The target is a phage gp6-like head-tail connector protein from Bacilli.

Target sequence: MLQIDNVDSIKKAIRVDHDYDDDLIMQVYLPGAVNEVKSAVSLDEEDRDFYEDNPTFNLAVLNTIAHHYDNRSITSNEQAFEIPASSTKLIQTLRANLTKWRKENIEVIADES

Starting nanobody, numbered sequentially along the chain: QVQLQESGGGLVQAGGSLRLSCAVSGSTISDYIMGWYRQAPGKQREFVASIWSSGLAIYRDSVKGRFTISRDNAKNTVYLQMNSLKPEDTAVYYCNAIDENPPPGHIPTSYWGQGTQVTVSS

Backbone model:
């Protein structure tokens, strides 16, 4: 059950069993991971709804959080965030799914005009 | 320049309800992940809830189903509706705003309010 709508589920998925880094996860790693995955797939406003209730997106985000959390350092402002290999395949899948989703949602809007 | 001002805290009996408000000035809340954190005496601050520009709401498991975060973009205000309050919900509650679209690889800029006390009596 891969969800990003509950902080305890996020922590369980990335195997964190303490509360010491909750601020770091919610302030830095989650927003950063979401932005990184969307930047690799789409930041277009008309695609916003594609990410809702999307298990492939959720897994890509969670894997990216886990990667950055596992590689955290005291001087993290000098450490570049990067998409891990485990998320790259998911991003490719998301790009393909977005193409299909756009046809179902963009073509419907065009047919109404 | 972003400023956050919490209100709506107070004393309430267990089982009761409160609604916290966070008025934002210096920017529009639609640019930020808006959130609530809390800190009880002797404990570290903990995440309670956040709401993203998309409408995604994220909750701590212990408050899910009892608390609802929402926003009113016309009033530039974020709310936390707290129902079925328990003594363990007693804390200072802080409003928070995080830049939702930082450049890739950059730490998001974060802003905090001064806090509002919530006390739940048994």
């Amino acid at each position: 059950m891969l969800q990003i709508d509950n902080v305890d589920s996020i922590k369980k998925a990335i195997r964190v069993d303490h509360d010491y880094d909750d601020d770091l996860i919610m302030q830095v790693y989650l927003p950063g991971a979401v932005n990184e995955v969307k930047s690799a797939v789409s930041l277009d406003e008309e695609d916003r709804d594609f990410y809702e209730d999307n298990p492939t997106f959720n897994l890509a985000v969670l894997n990216t959080i886990a990667h950055h959390y596992d590689n955290r350092s005291i001087t993290s402002n000098e450490q570049a965030f990067e998409i891990p290999a485990s998320s790259t395949k998911l991003i490719q899948t998301l790009r393909a799914n977005l193409t299909k989703w756009r046809k179902e949602n963009i073509e419907v809007i065009a047919d109404e005009s | 320049q972003v400023q956050l001002q919490e209100s709506g805290g107070g004393l309430v009996q267990a089982g009761g309800s409160l609604r916290l408000s966070c008025a934002v000035s210096g920017s529009t809340i639609s640019d930020y992940i808006m959130g609530w954190y809390r800190q009880a005496p002797g404990k570290q601050r903990e995440f309670v809830a956040s709401i993203w520009s998309s409408g995604l709401a994220i909750y701590r498991d212990s408050v899910k189903g009892r608390f609802t975060i929402s926003r009113d973009n016309a009033k530039n205000t974020v709310y936390l509706q707290m129902n079925s309050l328990k003594p363990e919900d007693t804390a200072v509650y802080y409003c928070n705003a995080i830049d939702e679209n930082p450049p890739p690889g950059h730490i998001p800029t974060s802003y905090w309010g001064q806090g509002t006390q919530v006390t739940v009596s048994s």

All structures and binding outcomes here are predicted by computation, and none has been measured.

## Step 1: p.Pro108Arg

Binder Pro108, in CDR3, only grazes target Gln27, Val28 and Pro31. Does the p.Pro108Arg variant bind better or worse than the starting nanobody?

Prediction: Better; modelled binding improves, and this variant becomes the parent sequence. Arg108 rests against target Pro31 and hydrogen-bonds to Asn35. Binder Asn101 and the Glu100 backbone also gain hydrogen bonds to target Asn35, while binder Ile107 leaves target Val28. A longer side chain or a less constrained backbone may help the loop engage.

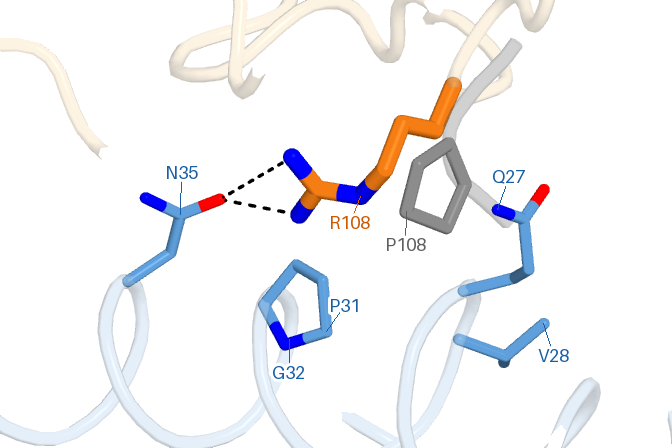
The p.Pro108Arg replacement, old side chain gray and new orange, with target Gln27, Val28, Pro31, Gly32 and Asn35 in blue. These views use one predicted model apiece and draw its polar contacts as dashes; the text goes by what most predictions agree on, which may be fewer bonds.

## Step 2: p.Ala57Ile

Binder Ala57, in CDR2, lightly brushes target Asp5. How does p.Ala57Ile affect affinity?

Prediction: Computed affinity decreases sharply, so the parent sequence stays. No reliable pose emerges. A bulky, branched side chain may fit poorly here, but the contacts offer no explanation.

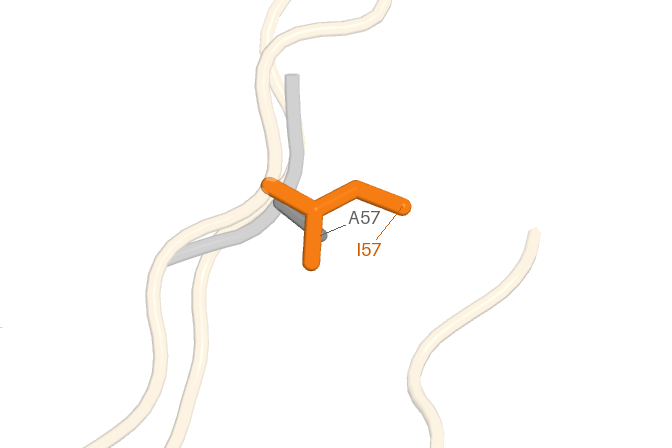
The p.Ala57Ile variant laid onto the earlier pose, with no target residue close enough to draw.

## Step 3: p.Leu56Phe + p.Asn101Tyr

Binder Leu56, in CDR2, lies against target Ile4 and Asp5, while Asn101, in CDR3, hydrogen-bonds to target Asn35. What does p.Leu56Phe + p.Asn101Tyr do to complex formation?

Prediction: Complex formation is predicted to be favoured, and both replacements enter the parent sequence. The pose shifts, bringing Phe56 onto target Pro31, Gly32 and Asn35, and Tyr101 against target His67 and His68. Binder Tyr37, Gln44 and Ile58 lose contacts with target Gln27, Tyr20 and Ile4, respectively. This step alone cannot apportion the credit.

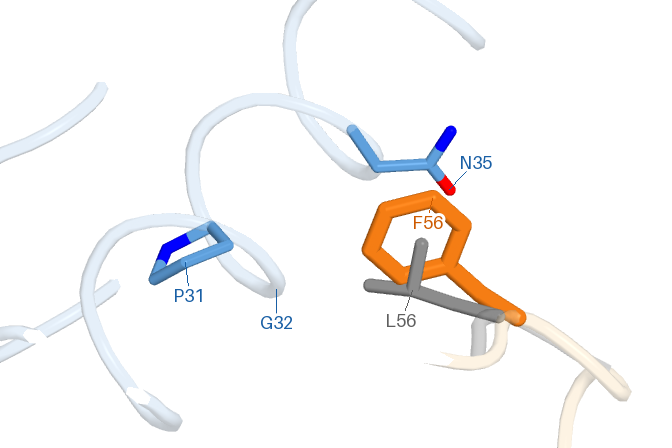
The p.Leu56Phe site beside target Pro31, Gly32 and Asn35, with the old binder laid onto the new pose.

## Step 4: p.Phe56Leu

Binder Phe56 covers Pro31, Gly32 and Asn35 on a target helix. Does the p.Phe56Leu variant bind better or worse than the parent sequence?

Prediction: Worse; modelled binding drops, and Phe56 is kept. Leu56 meets target Asp5 in a shifted pose. Binder Tyr37 regains target Gln27, but binder Asp61 approaches the like-charged target Asp8. This reversal isolates a benefit of phenylalanine, whose flat ring probably suits the helix surface left exposed by target Gly32.

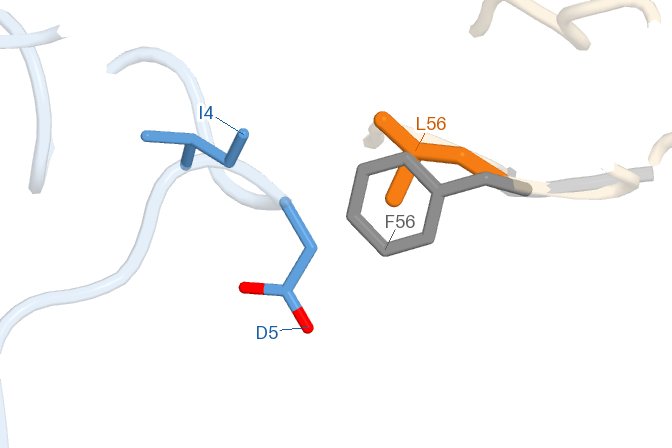
The p.Phe56Leu site near target Ile4 and Asp5, with the old binder laid onto the new pose.

## Step 5: p.Trp52His + p.Pro102Gln

Binder Trp52, in CDR2, nestles among target Val28, Tyr29, Gly32 and His68. The backbone of Pro102, in CDR3, hydrogen-bonds to target Asn71. What effect does p.Trp52His + p.Pro102Gln have on affinity?

Prediction: Expected affinity decreases greatly, and neither replacement is kept. The binder cannot be placed with confidence. Histidine offers less packing surface and glutamine may loosen the loop, so either or both could be responsible.

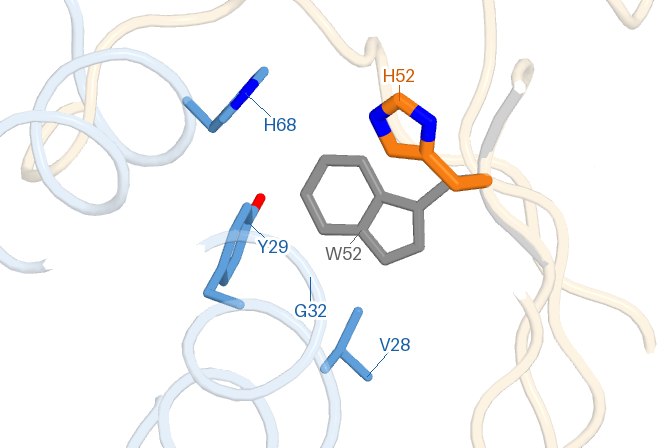
The p.Trp52His site, laid onto the earlier pose, with target Val28, Tyr29, Gly32 and His68.

## Step 6: p.Arg108Lys

Binder Arg108 now forms a salt bridge with target Asp21, leans on target Tyr69 and hydrogen-bonds to its backbone. How does p.Arg108Lys influence complex formation?

Prediction: It is predicted to leave complex formation essentially unaffected, and the parent sequence retains Arg108. The pose shifts, and Lys108 holds no lasting target contact. Arginine's particular contacts therefore seem dispensable. What both residues share, positive charge or a freer backbone than proline's, may matter more.

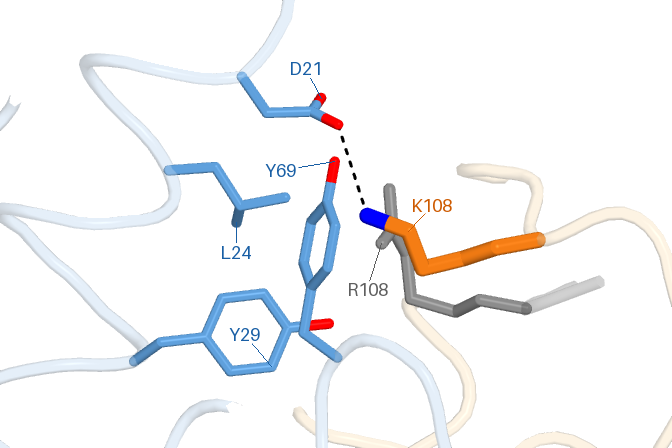
The p.Arg108Lys replacement with target Asp21, Leu24, Tyr29 and Tyr69.

## Step 7: p.Tyr101Arg

Binder Tyr101 sits against target His67 and His68. Is the p.Tyr101Arg variant a better or worse binder than the parent sequence?

Prediction: Much worse; modelled binding drops steeply, and the replacement is discarded. Arg101 merely skims target Leu43. A long, positively charged side chain probably suits the histidine pair poorly.

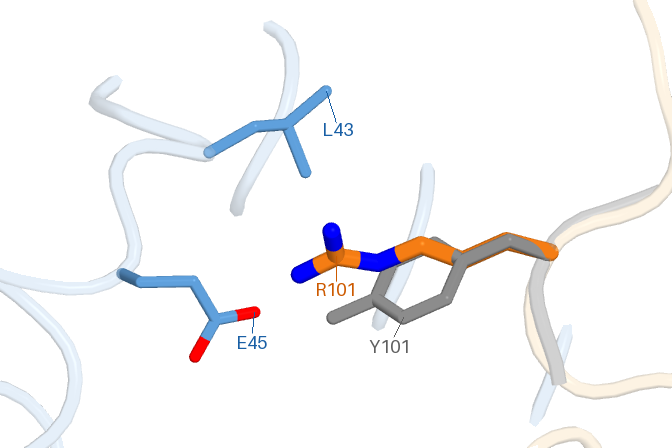
The p.Tyr101Arg site near target Leu43 and Glu45, with the old binder laid onto the new pose.

## Step 8: p.Arg108Pro

Binder Arg108 engages target Asp21 and Tyr69. What happens to affinity with p.Arg108Pro?

Prediction: Computed affinity decreases, so Arg108 stays. In a shifted pose, Pro108 rests on target Val28, and binder Asp61 nears the negative charge of target Asp8. Since lysine is tolerated without a salt bridge, proline's rigidity or lack of charge is a likelier cause than that lost bond.

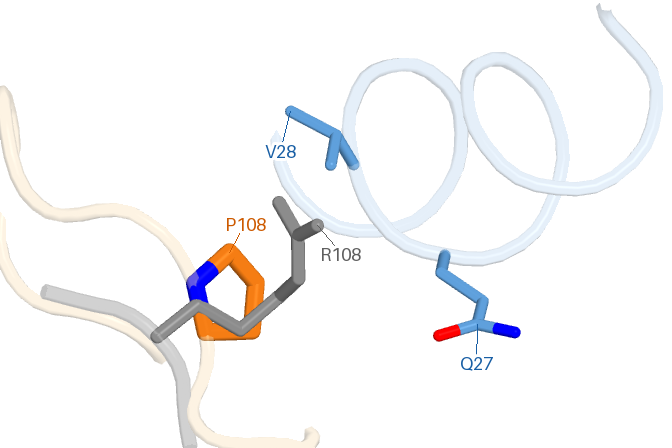
The p.Arg108Pro site beside target Gln27 and Val28, with the old binder laid onto the new pose.

## Step 9: p.Trp52Tyr + p.Phe56Arg

Binder Trp52 contacts target Val28, Tyr29, Gly32 and His68, while binder Phe56 covers target Pro31, Gly32 and Asn35. What does p.Trp52Tyr + p.Phe56Arg mean for complex formation?

Prediction: Complex formation is predicted to be strongly disfavoured, and the parent sequence stands. No dependable pose is found. Shrinking one ring and exchanging the other for a charge may disrupt a largely nonpolar contact, though the two effects are not separated here.

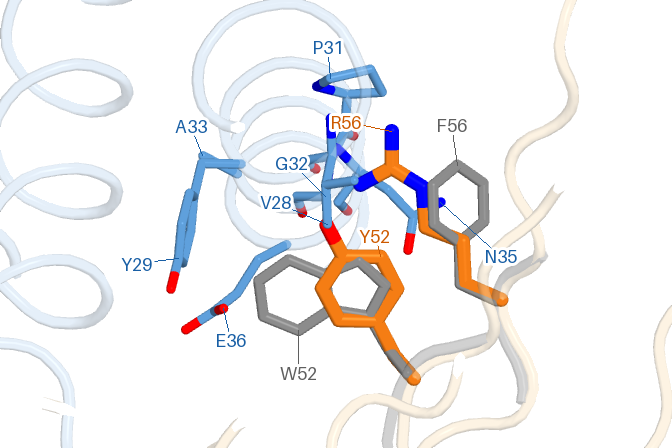
The p.Trp52Tyr + p.Phe56Arg variant laid onto the earlier pose, with target residues including Val28, Tyr29, Pro31, Gly32 and Asn35.

## Step 10: p.Pro104Thr

Binder Pro104, in CDR3, makes only glancing contact with target Asn71. How well does the p.Pro104Thr variant bind compared with the parent sequence?

Prediction: Much worse; expected binding drops sharply, and Pro104 is retained. The variant has no convincing placement on the target. So faint a contact hardly explains the loss, which suggests that proline helps shape the loop.

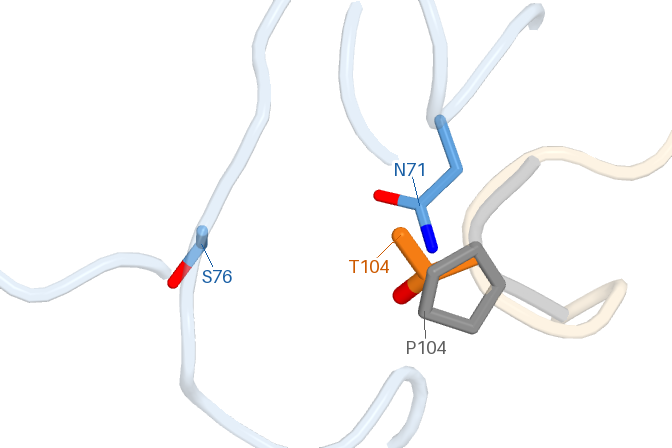
The p.Pro104Thr variant laid onto the earlier pose, with target Asn71 and Ser76.

## Step 11: p.Tyr101Asn

The ring of binder Tyr101 presses against target His67 and His68. How does affinity respond to p.Tyr101Asn?

Prediction: Computed affinity increases, and this variant becomes the parent sequence. Asn101 hydrogen-bonds to both histidines. As the pose shifts, binder Pro102 settles against target Asp70, and binder Pro104 against target Asn71. A compact, neutral amide seems to suit the histidines and let the loop sit closer. With Asn101 restored, the gain in step 3 can be attributed to Phe56.

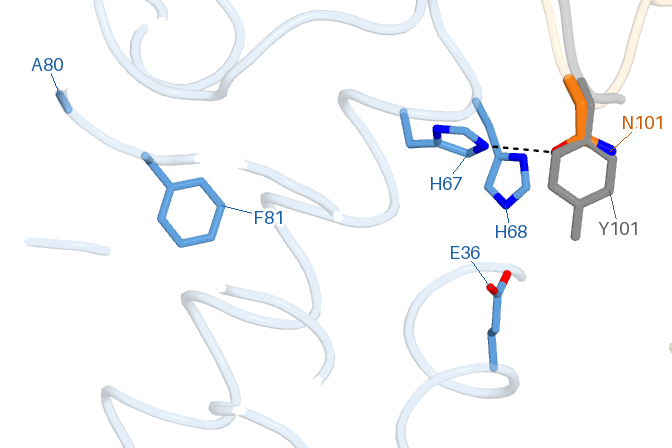
The p.Tyr101Asn replacement with target Glu36, His67, His68, Ala80 and Phe81.

## Step 12: p.Ile58Val + p.Arg108Pro

Binder Ile58, in CDR2, lies on target Val28 and Pro31. Binder Arg108 pairs with target Asp21, hydrogen-bonds to Tyr29 and rests against Tyr69. How does p.Ile58Val + p.Arg108Pro affect complex formation?

Prediction: Complex formation is predicted to be disfavoured, and neither replacement is carried forward. In a different pose, Val58 meets target Asp5, Asn6 and Met26, while Pro108 scarcely reaches target Gln27 and Val28. Proline alone is unfavourable in step 8, so valine's contribution remains unclear.

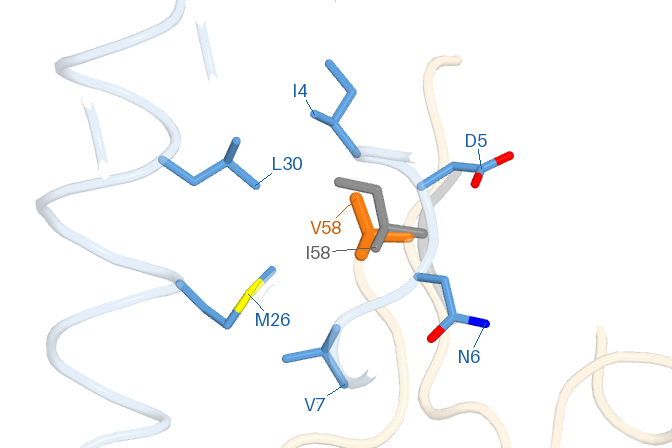
The p.Ile58Val site with target residues including Asp5, Asn6 and Met26, the old binder laid onto the new pose.

## Step 13: p.Asp99Ser

Binder Asp99, in CDR3, just brushes target His68. Does the p.Asp99Ser variant bind better or worse than the parent sequence?

Prediction: Far worse; modelled binding drops heavily, so Asp99 remains. The binder adopts another pose, where Ser99 has no stable target partner. Aspartate may support the loop's conformation, but the contacts do not establish a cause.

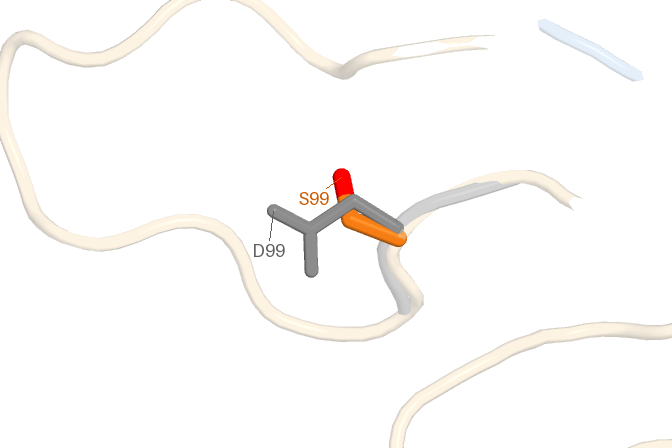
The p.Asp99Ser site, with the old binder laid onto the new pose and no target residue near enough to draw.

## Step 14: p.Phe56Tyr + p.Arg108Pro

Binder Phe56 lies over target Pro31, Gly32 and Asn35, and binder Arg108 engages target Asp21, Tyr29 and Tyr69. What is the effect of p.Phe56Tyr + p.Arg108Pro on affinity?

Prediction: Expected affinity decreases greatly, and the parent sequence is unchanged. In a different pose, Tyr56 contacts target Ile4 and Asp5 and hydrogen-bonds to the latter's backbone, while Pro108 has no persistent contact. The loss exceeds that for proline alone, hinting that the added hydroxyl is unwelcome, although step 8 has a different parent sequence.

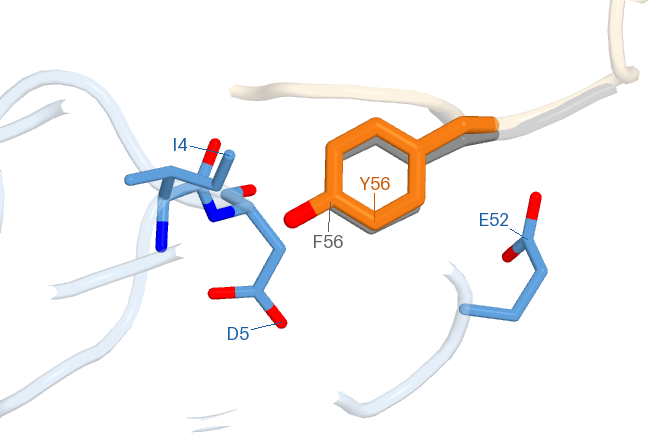
The p.Phe56Tyr site near target Ile4, Asp5 and Glu52, with the old binder laid onto the new pose.

## Step 15: p.Trp52Tyr

Binder Trp52 spans target Val28, Tyr29, Gly32 and His68. What does p.Trp52Tyr alone do to complex formation?

Prediction: Complex formation is predicted to be strongly disfavoured, and Trp52 is kept. The pose changes, leaving Tyr52 in marginal contact with target Leu30, Pro31 and Val34. Tryptophan's broad double ring probably bridges the two helical stretches in a way that a single ring cannot.

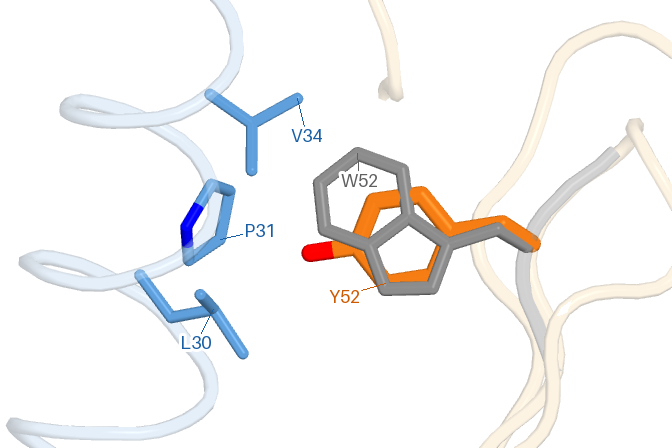
The p.Trp52Tyr site near target Leu30, Pro31 and Val34, with the old binder laid onto the new pose.

## Step 16: p.His106Lys

Binder His106, in CDR3, only just reaches target Asp70. Does the p.His106Lys variant bind better or worse than the parent sequence?

Prediction: Much worse; computed binding drops steeply, and His106 stays. The binder sits differently, and Lys106 finds no regular target partner, so placing a positive charge near an aspartate yields no salt bridge here. The contacts leave the size of the loss unexplained.

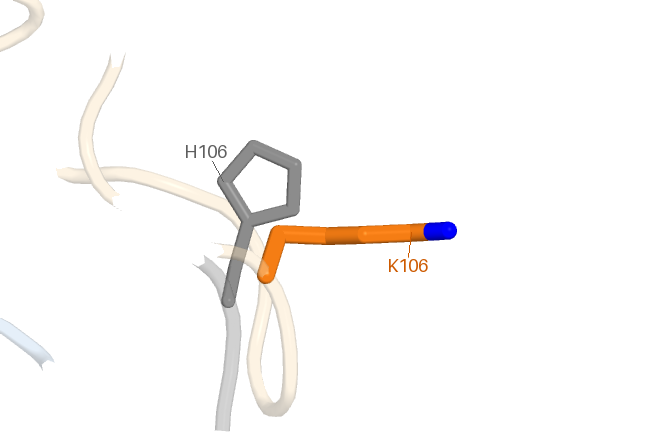
The p.His106Lys site, with the old binder laid onto the new pose and no target residue within drawing range.

## Step 17: p.Pro102Phe

Binder Pro102 fits against target His68 and Asp70, and its backbone hydrogen-bonds to target Asn71. How does p.Pro102Phe affect affinity?

Prediction: Modelled affinity decreases sharply, and the replacement is dropped. No trustworthy pose results. Proline's compact ring may hold a turn that fits this surface, which would also agree with the glutamine variant in step 5.

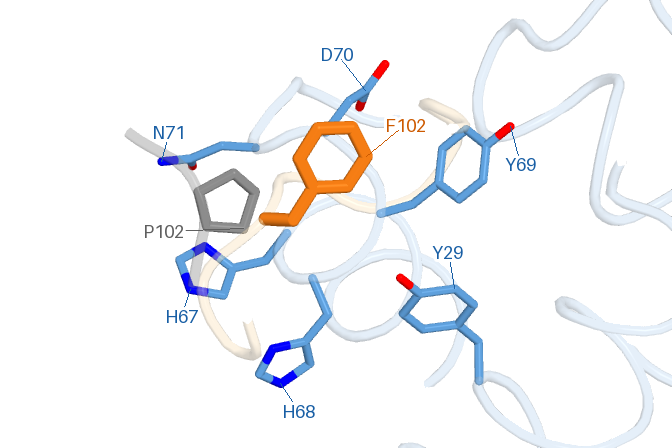
The p.Pro102Phe variant laid onto the earlier pose, with target Tyr29 and His67 through Asn71.

## What the predictions favour

The best design overall comes from step 11 and differs from the start by p.Leu56Phe + p.Pro108Arg. It is predicted to bind far better than the starting nanobody, with moderate confidence in the modelled interface.

Final sequence: QVQLQESGGGLVQAGGSLRLSCAVSGSTISDYIMGWYRQAPGKQREFVASIWSSGFAIYRDSVKGRFTISRDNAKNTVYLQMNSLKPEDTAVYYCNAIDENPPPGHIRTSYWGQGTQVTVSS

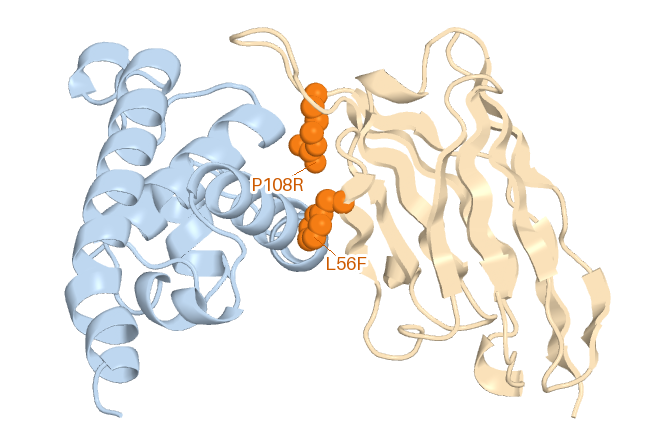
The whole final complex, target pale blue and binder pale orange, with side chains that differ from the start as orange spheres.

The predictions favour an aromatic, nonpolar CDR2 surface against the target helix from Val28 to Asn35. Binder Trp52 reaches across to target His68, Phe56 lies over target Pro31 and Gly32, and Ile58 meets target Val28 and Pro31. Binder Ile33, Phe47, Ser50 and Ile98 add nearby packing, though no step tests them.

Against target His67 through Asn71, they favour a CDR3 with a small, neutral hydrogen-bonding residue, Asn101, and prolines at 102 and 104. Binder Asp99 and His106 are worth keeping despite their scant contacts. At binder position 108, near target Asp21, arginine fares better than proline, and lysine does about as well as arginine in the one background tested.

In the binder, the predictions argue against smaller rings at 52, leucine at 56, isoleucine at 57, tyrosine or especially arginine at 101, and replacing Pro102 or Pro104. Arginine and tyrosine at 56 also look unpromising, although each appears only alongside another replacement.